# Side-chain swaps in a minibinder for an FBP domain-containing protein

The target is an FBP domain-containing protein from Myxococcia.

Target sequence: MFKLDSEQALLDSFRPKDRALVEVTKEVQTPLFVRDYLAWAHPAGGRMFLIFSVPGGVPTGIVFDTNGGGGPPVPHMCDWCHNSGLGTEVGLLTARVNGKKRAGMLLCSDLSCKQKLEDEANRSGRSVLPAMAKLLERMGRFASEVLKIDLTGAGR

Starting binder: QLETYRVDGYPLILDPNGRATLRLPKSKFSKQNIEEVRSRFREFAREALAEEGLGDFDVEVVFVDNQ

Backbone model:
């Protein structure tokens, strides 16, 4: 669990180059408490925001571009939660690595991974906690290894 | 006077009588066990309020039709 007690604290969770892209909507009004991660959409579409924290880390924000979800209805599997869906449900989300490079992943297009894992855990009568730990680990690896973000907050 | 916190993006509304109401959209949780969802979110909201020094608030979870 983590708290963001101001809009500035929310924006500071994102890389400096991403902050101008972030849209603060109703669901991210502060004071904000987040158990694992929170994702929200840009009101105009085409962009998704994610904020999460790995154990022992600080809140970390990622800006994703979505391709508007308009591709053919072909099945894909989410690289984070492993749920499958058609191109409108699971699609390519991309983030800036640097000024010259973007990286993409096949993800739940609305980043609803948590809800899908909770639905599965509820249906099976098992705890969601192991699956959520793996989800956060994969988020952390993408942020640190691909986007080169220090998850401990050094250099922010 | 009412204060509002956000808990996983959902409004937690505090009243002067020491009650905190967390409003969850029915449609988002329609495929889950409602009492398990209620219990999870109640505990999370209690933990959040305790960190604010508001641990004496009585948390109620309400499912609503629209957000």
């Amino acid at each position: 669990m983590f708290k963001l007690d101001s809009e500035q604290a929310l924006l500071d969770s994102f890389r400096p180059k991403d902050r101008a892209l972030v849209e603060v909507t109703k669901e991210v009004q502060t004071p904000l408490f987040v158990r694992d991660y929170l994702a929200w959409a840009h009101p105009a579409g085409g962009r998704m925001f994610l904020i999460f924290s790995v154990p022992g880390g600080v809140p970390t924000g990622i800006v994703f571009d979505t391709n508007g979800g308009g591709g053919p209805p072909v099945p894909h599997m989410c690289d984070w939660c492993h749920n499958s869906g058609l191109g409108t449900e699971v699609g390519l989300l991309t983030a800036r690595v640097n000024g010259k490079k973007r990286a993409g992943m096949l993800l739940c297009s609305d980043l609803s991974c948590k809800q899908k894992l909770e639905d599965e855990a509820n249906r099976s009568g098992r705890s969601v906690l192991p699956a959520m730990a793996k989800l956060l680990e994969r988020m952390g690896r993408f942020a640190s290894e691909v986007l080169k973000i220090d998850l401990t907050g050094a250099g922010r | 006077q009412l204060e509002t916190y956000r808990v996983d993006g959902y409004p937690l509304i505090l009243d002067p009588n020491g009650r905190a109401t967390l409003r969850l959209p029915k449609s988002k949780f329609s495929k889950q066990n409602i009492e398990e969802v209620r219990s999870r979110f109640r505990e999370f909201a209690r933990e959040a309020l305790a960190e604010e020094g508001l641990g004496d608030f009585d948390v109620e979870v309400v499912f609503v039709d629209n957000q």

All structures and outcomes here are computed, and none is measured by experiment.

## D8G+E47Q

Does the D8G+E47Q variant bind more or less avidly than the template, the best design so far?

Prediction: Far less avidly. In the starting binder, loop residue Asp8 hydrogen-bonds to the backbone of target Phe33 and Arg35 and forms a salt bridge with target Lys114. Glu47, in the helix, rests against target Met1. The variant cannot be placed reliably on the target. Glycine removes a charge and loosens the backbone, a plausible cause, though neither swap is tested alone. The template stays.

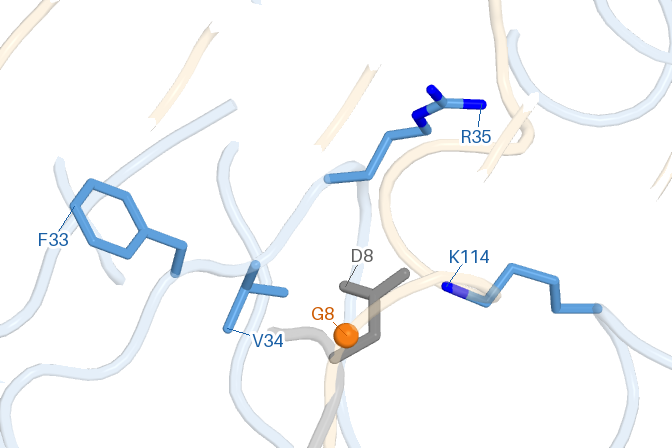
D8G laid onto the template's pose, with the old side chain gray, the new one orange, and target Phe33, Val34, Arg35 and Lys114 blue. Here and below, any dashes link polar atoms that lie close in one sampled model; the description keeps to bonds found in a majority of the models.

## E36L

How would binding shift if the binder took on E36L?

Prediction: It would probably strengthen. Glu36, in the binder's helix, only grazes target Asn122, whereas leucine packs against it. An uncharged side chain may be easier to accommodate near the target's acidic Glu118 and Asp119. This variant becomes the template.

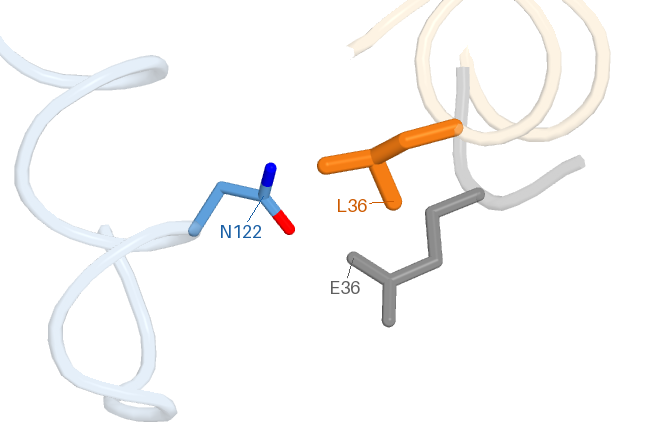
E36L beside target Asn122.

## E52Y

Does E52Y disrupt the binder's association with the target?

Prediction: Yes, severely. The binder's helical Glu52 lies against target Lys3 and Phe33 and forms a salt bridge with the lysine. Tyrosine keeps the packing but cannot supply the negative charge, which suggests that the charge pair is what matters. Glu52 stays.

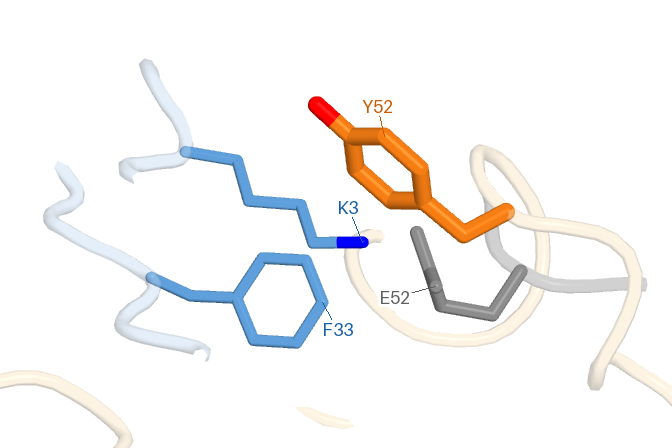
E52Y with target Lys3 and Phe33.

## E51M

What change in predicted affinity results from E51M?

Prediction: It holds about steady. At this position in the binder's helix, glutamate and methionine both pack against target Met1. Either side chain apparently offers enough nonpolar surface for that contact, and the template is unchanged.

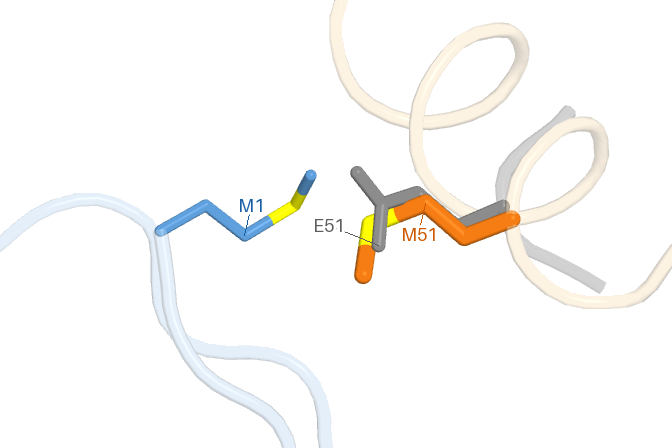
E51M next to target Met1.

## K28M

What would you expect if K28M were applied to the binder?

Prediction: Expect weaker binding. In this template, loop residue Lys28 just brushes target Gln115, and methionine does the same. The swap removes a positive charge, but the contacts do not explain the loss. Lys28 is retained.

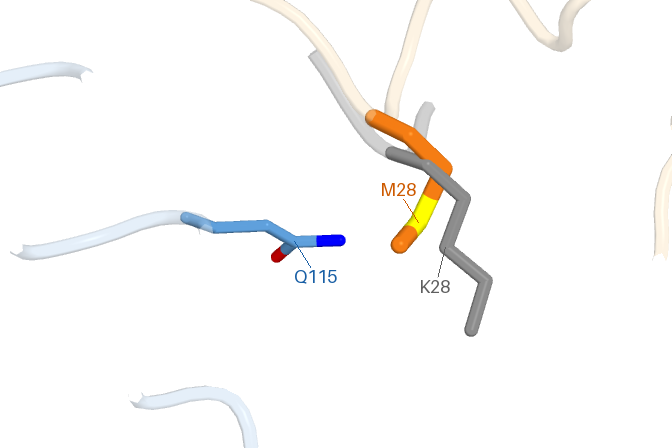
K28M near target Gln115.

## R40M+E52G

Would R40M+E52G be a step backward for this binder?

Prediction: Yes, binding worsens greatly. In the helix, Met40 packs on target Arg35 and Glu118, which Arg40 only skims in this template, and the binder's Val7 settles against target Phe33. Gly52, however, gives up the salt bridge to target Lys3 and most of the packing on Lys3 and Phe33. That loss probably outweighs the added contacts, although this pair cannot separate the swaps. Neither is kept.

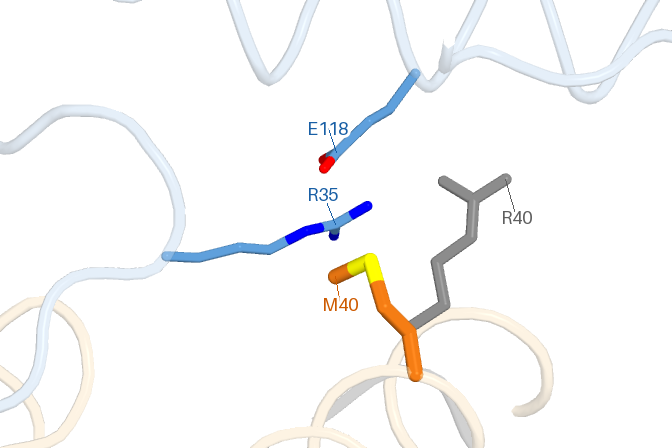
R40M with target Arg35 and Glu118.

## V7T+R40M+E47K

Can you tell whether V7T+R40M+E47K binds more or less avidly than the template?

Prediction: Far less avidly. In the template, strand residue Val7 has only glancing contact with target Phe33, as do Arg40 with target Arg35 and Glu118, and Glu47 with target Met1. The swaps add a hydroxyl, remove one charge and reverse another. No dependable bound arrangement emerges, so contacts cannot identify the cause. All three are dropped.

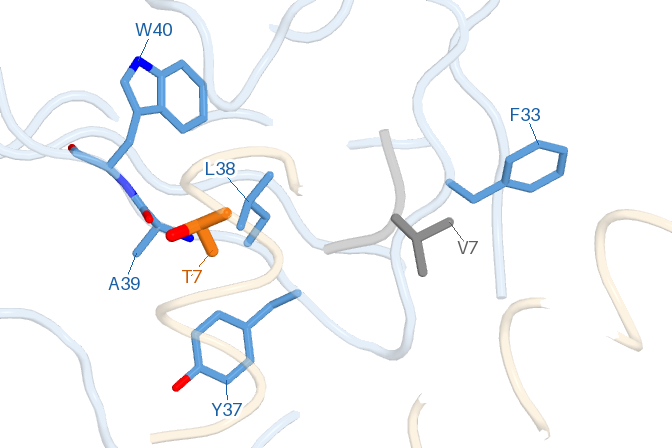
V7T laid onto the template's pose, with target Phe33, Tyr37, Leu38, Ala39 and Trp40.

## E52G

How would binding shift with E52G alone?

Prediction: It would likely weaken sharply. Without a side chain, binder position 52 loses its salt bridge to target Lys3 and its packing on Lys3 and Phe33. Glycine also tends to destabilize helices. This swap could account for the R40M+E52G result by itself, and, like tyrosine, it points to a need for negative charge here. The template stands.

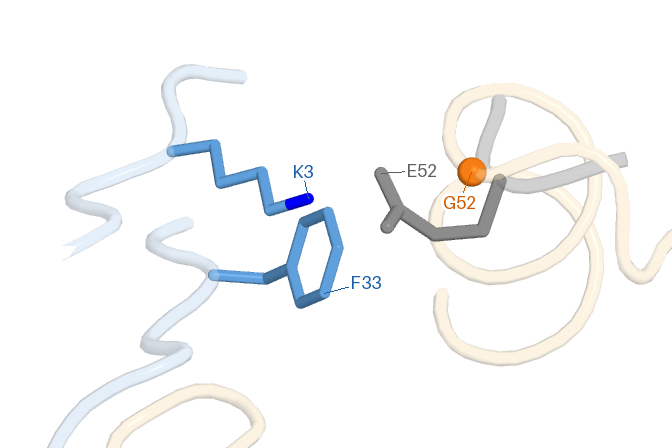
E52G with target Lys3 and Phe33.

## Y5F+F29G

Does Y5F+F29G disrupt association with the target?

Prediction: Yes, badly. On the binder's strand, Phe5 packs against target Pro31 and Phe33 just as Tyr5 does. Loop position 29 has no lasting target contact before or after, yet the binder's Asn33 loses a hydrogen bond to target Asp119. Glycine may loosen that loop, but the loss of the tyrosine hydroxyl cannot be ruled out as a cause. Both swaps are discarded.

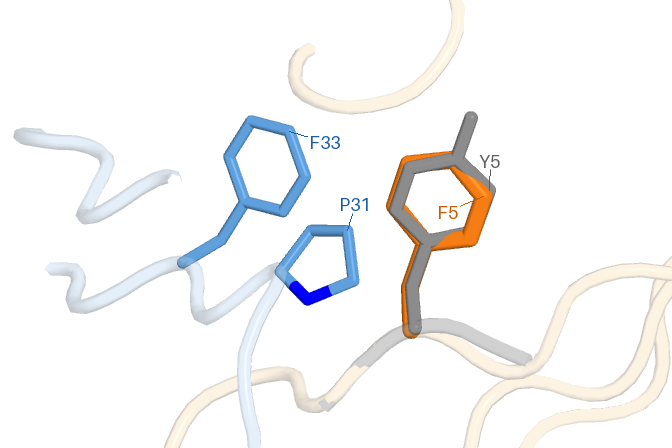
Y5F against target Pro31 and Phe33.

## L36F+F44D

What happens to predicted affinity with L36F+F44D?

Prediction: It holds roughly steady. In the binder's helix, Phe36 keeps leucine's contact with target Asn122 and also reaches Glu118. Phe44 spans target Met1, Phe33, Val34 and Arg35, whereas Asp44 meets only Arg35, forming a salt bridge. Elsewhere in the binder, Val7 and Phe41 gain packing on that arginine, while Ala48 gains contact with target Met1 and Glu51 loses it. Gains and losses seem to cancel, and the template remains.

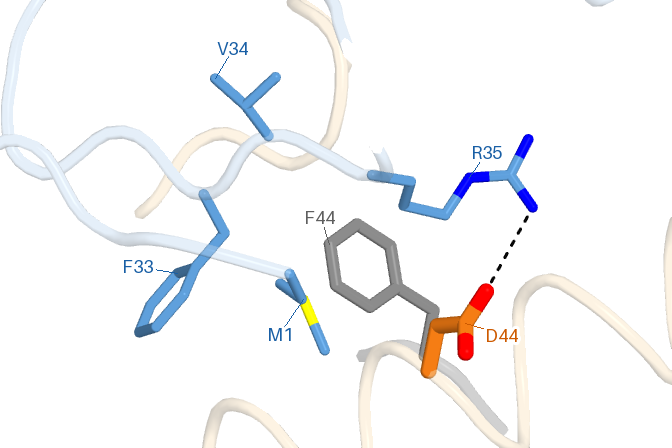
F44D with target Met1, Phe33, Val34 and Arg35.

## A48S

What should you expect from A48S?

Prediction: Binding is likely weaker. The binder's Ala48 sits against target Phe33. Serine keeps that contact, and the binder's Val7 also comes to pack on the ring. A hydroxyl may be costly to bury against an aromatic surface, however, and serine favors a helix less than alanine does. Ala48 stays.

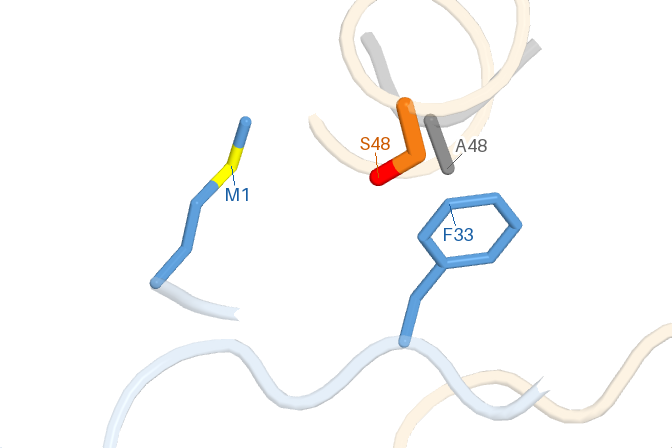
A48S near target Met1 and Phe33.

## V7L+N33Y+E51M

Would V7L+N33Y+E51M be a step backward?

Prediction: No, a step forward. On the binder's strand, Leu7 packs against target Phe33, which valine hardly reaches. In the loop, Tyr33 gives up asparagine's hydrogen bonds to target Asp119 and Asn122 but lies against both Asn122 and Arg123. Met51 keeps the contact with target Met1 and extends to Phe33. Broader packing probably explains the gain, though no single swap can claim it, and E51M alone is neutral on the earlier template. All three carry forward.

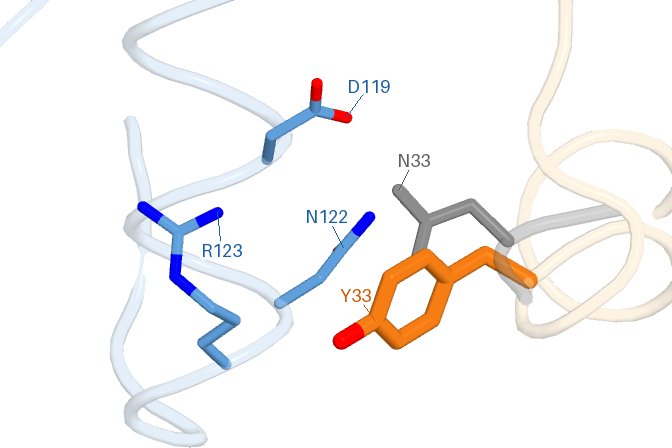
N33Y with target Asp119, Asn122 and Arg123.

## R6W+Y33W+F44D

Does R6W+Y33W+F44D bind more or less avidly than the new template?

Prediction: About equally avidly. The binder's Trp6 loses arginine's hydrogen bond to the backbone of target Lys26 and its packing on Lys26 and Glu27. It keeps Gln29 and Leu32 and adds Thr30 and Pro31. Its backbone bonds to target Pro31 and Phe33 persist, since strand pairing uses main-chain atoms.

The binder's Trp33 covers the same target residues as tyrosine. Asp44 gives up target Phe33 and Val34 for a salt bridge with Arg35, and Ala48 gains contact with target Met1. These exchanges appear to balance, and none is adopted.

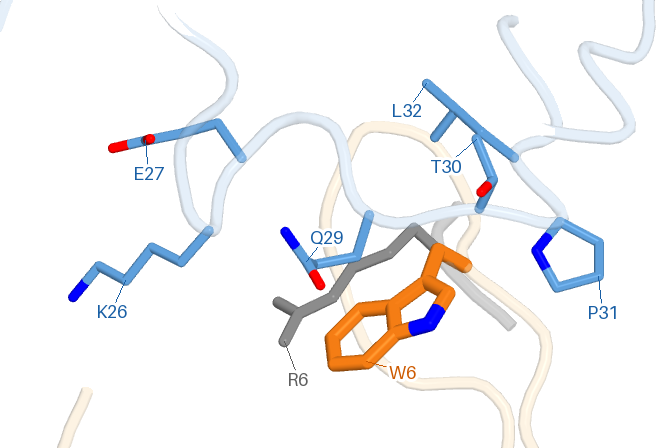
R6W with target Lys26, Glu27, Gln29, Thr30, Pro31 and Leu32.

## E3K+F41W

How would binding shift if the binder took on E3K+F41W?

Prediction: It would probably strengthen. On the strand, Lys3 brushes target Pro31, where Glu3 has no stable contact. In the helix, Trp41 only grazes target Arg35, as phenylalanine does. The binder's Arg40 now packs on Arg35, although this brings like charges together. These small changes do not clearly explain the gain or show which swap supplies it. The variant becomes the template.

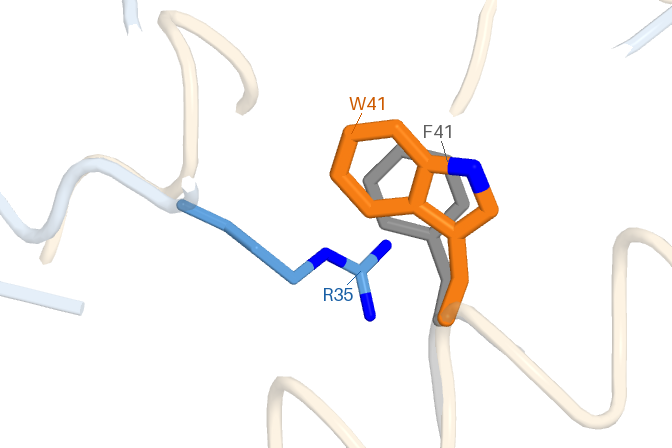
F41W near target Arg35.

## E47L

Does E47L disrupt association with the target?

Prediction: No, association is essentially unaffected. At binder position 47, leucine packs on target Met1 as glutamate does, so this contact seems not to depend on charge. The template keeps Glu47.

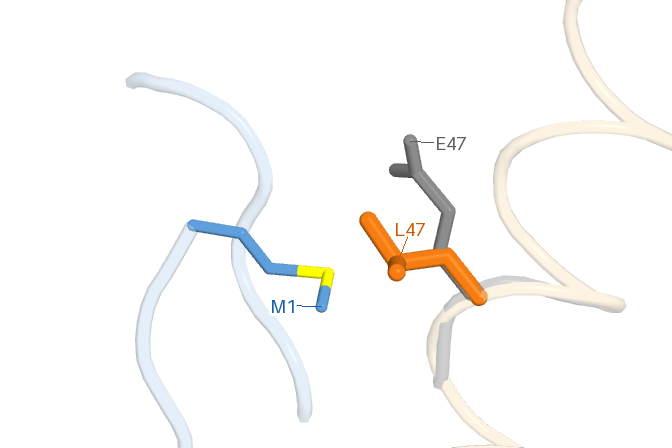
E47L beside target Met1.

## F44Y+E52D

How does predicted affinity respond to F44Y+E52D?

Prediction: It stays about level. Of the target residues that Phe44 covers, Tyr44 retains only Arg35. The shorter Asp52 loses target Phe33 but preserves the salt bridge to Lys3, consistent with charge being the main need there. The binder's Asp8 gains a salt bridge with target Arg35. Its Arg40 leaves that arginine and hydrogen-bonds to target Asn122, against which Leu36 packs more closely. These adjustments may offset the lost packing. The template is unchanged.

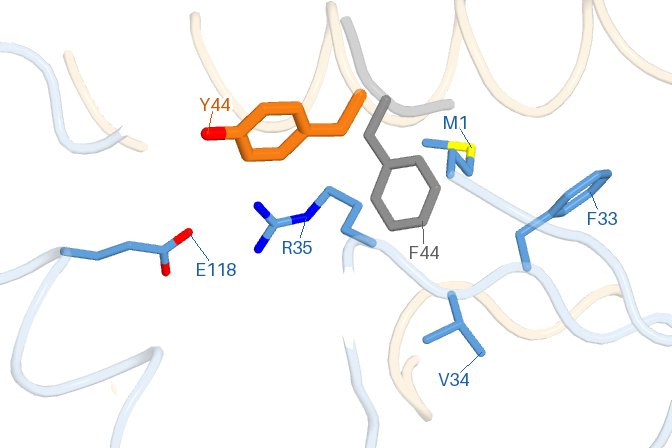
F44Y with target Met1, Phe33, Val34, Arg35 and Glu118.

## L36P+E47H

What would you expect from L36P+E47H?

Prediction: Expect roughly unchanged binding. In this template Leu36 only skims target Asn122, as does proline, while His47 takes over glutamate's packing on target Met1. Proline often distorts helices, but it may be tolerated this near the start of one. Neither swap is carried forward.

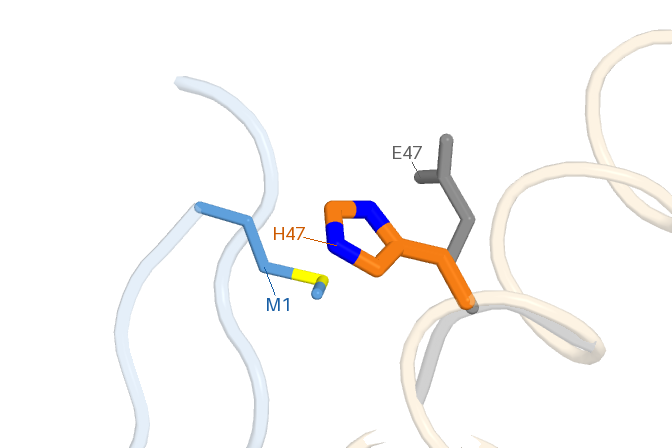
E47H next to target Met1.

## F44W

Would F44W be a step backward?

Prediction: No, more like standing still. The larger ring loses target Met1, Phe33 and Val34 and keeps only Arg35. The binder's Arg40 withdraws from that arginine, Asp8 forms a salt bridge with it, and Trp41 packs against it. Ala48 also reaches target Met1. Neighboring residues appear to compensate, and Phe44 stays.

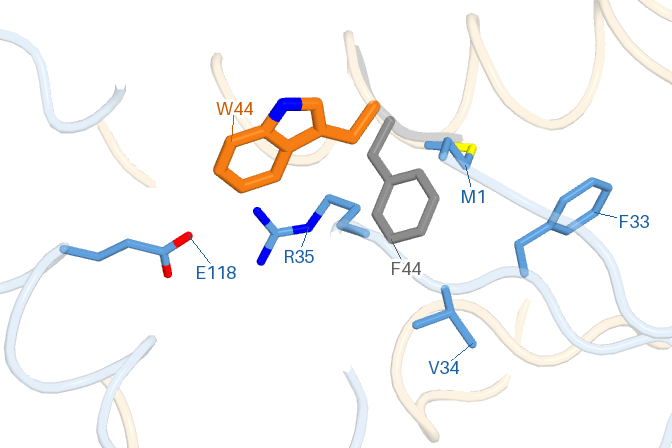
F44W with target Met1, Phe33, Val34, Arg35 and Glu118.

## M51E

Does the M51E variant bind more or less avidly than the template?

Prediction: About equally avidly. Restoring the binder's glutamate keeps the packing on target Met1 and loses that on Phe33. Together with E51M, this suggests that methionine contributes little here. The template retains Met51.

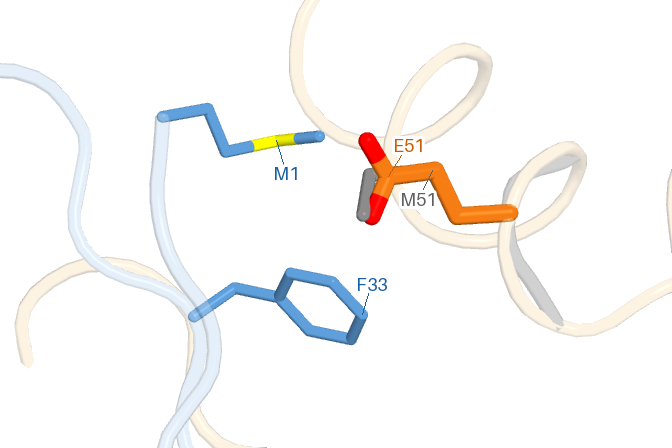
M51E near target Met1 and Phe33.

## What the predictions favor

The best design carries E3K+V7L+N33Y+E36L+F41W+E51M. Its interface is modelled with confidence, and it is predicted to bind far better than the starting binder.

Final binder: QLKTYRLDGYPLILDPNGRATLRLPKSKFSKQYIELVRSRWREFAREALAMEGLGDFDVEVVFVDNQ

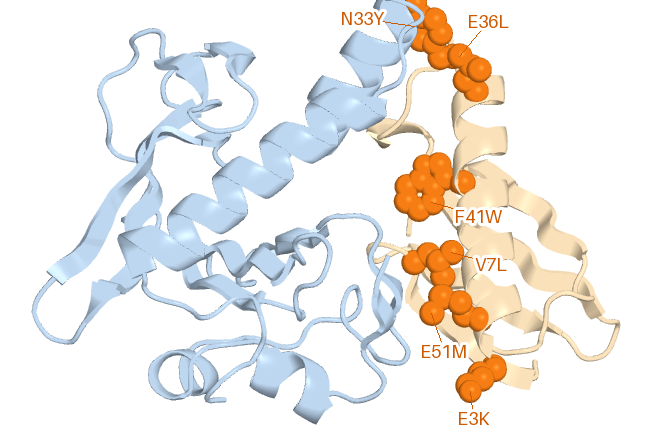
The whole final complex, with the target pale blue, the binder pale orange, and side chains that differ from the start as orange spheres.

The predictions favor a binder that pairs its backbone with target Pro31 and Phe33 through positions 6 and 8, and surrounds the Phe33 ring with nonpolar surface from Tyr5, Leu7, Phe44 and Ala48. Acidic side chains flank this patch. Position 52 needs glutamate, or apparently aspartate, facing target Lys3, and Asp8 pairs with target Lys114, though its contribution is not isolated.

Toward target Asn122 and Arg123, the preferred designs have an aromatic residue at binder position 33 and an uncharged one at 36. Arg40 forms a salt bridge with target Glu118 in the final model, while the binder's Lys3 and Trp41 are favored as a pair for unclear reasons. Positions 44, 47 and 51 accept varied side chains.

The predictions argue most clearly against removing the charge at binder position 52, and also against serine at 48 and methionine at 28. Glycine at 8 or 29 warrants caution, as do threonine at 7 and methionine at 40, although each appears only alongside other swaps.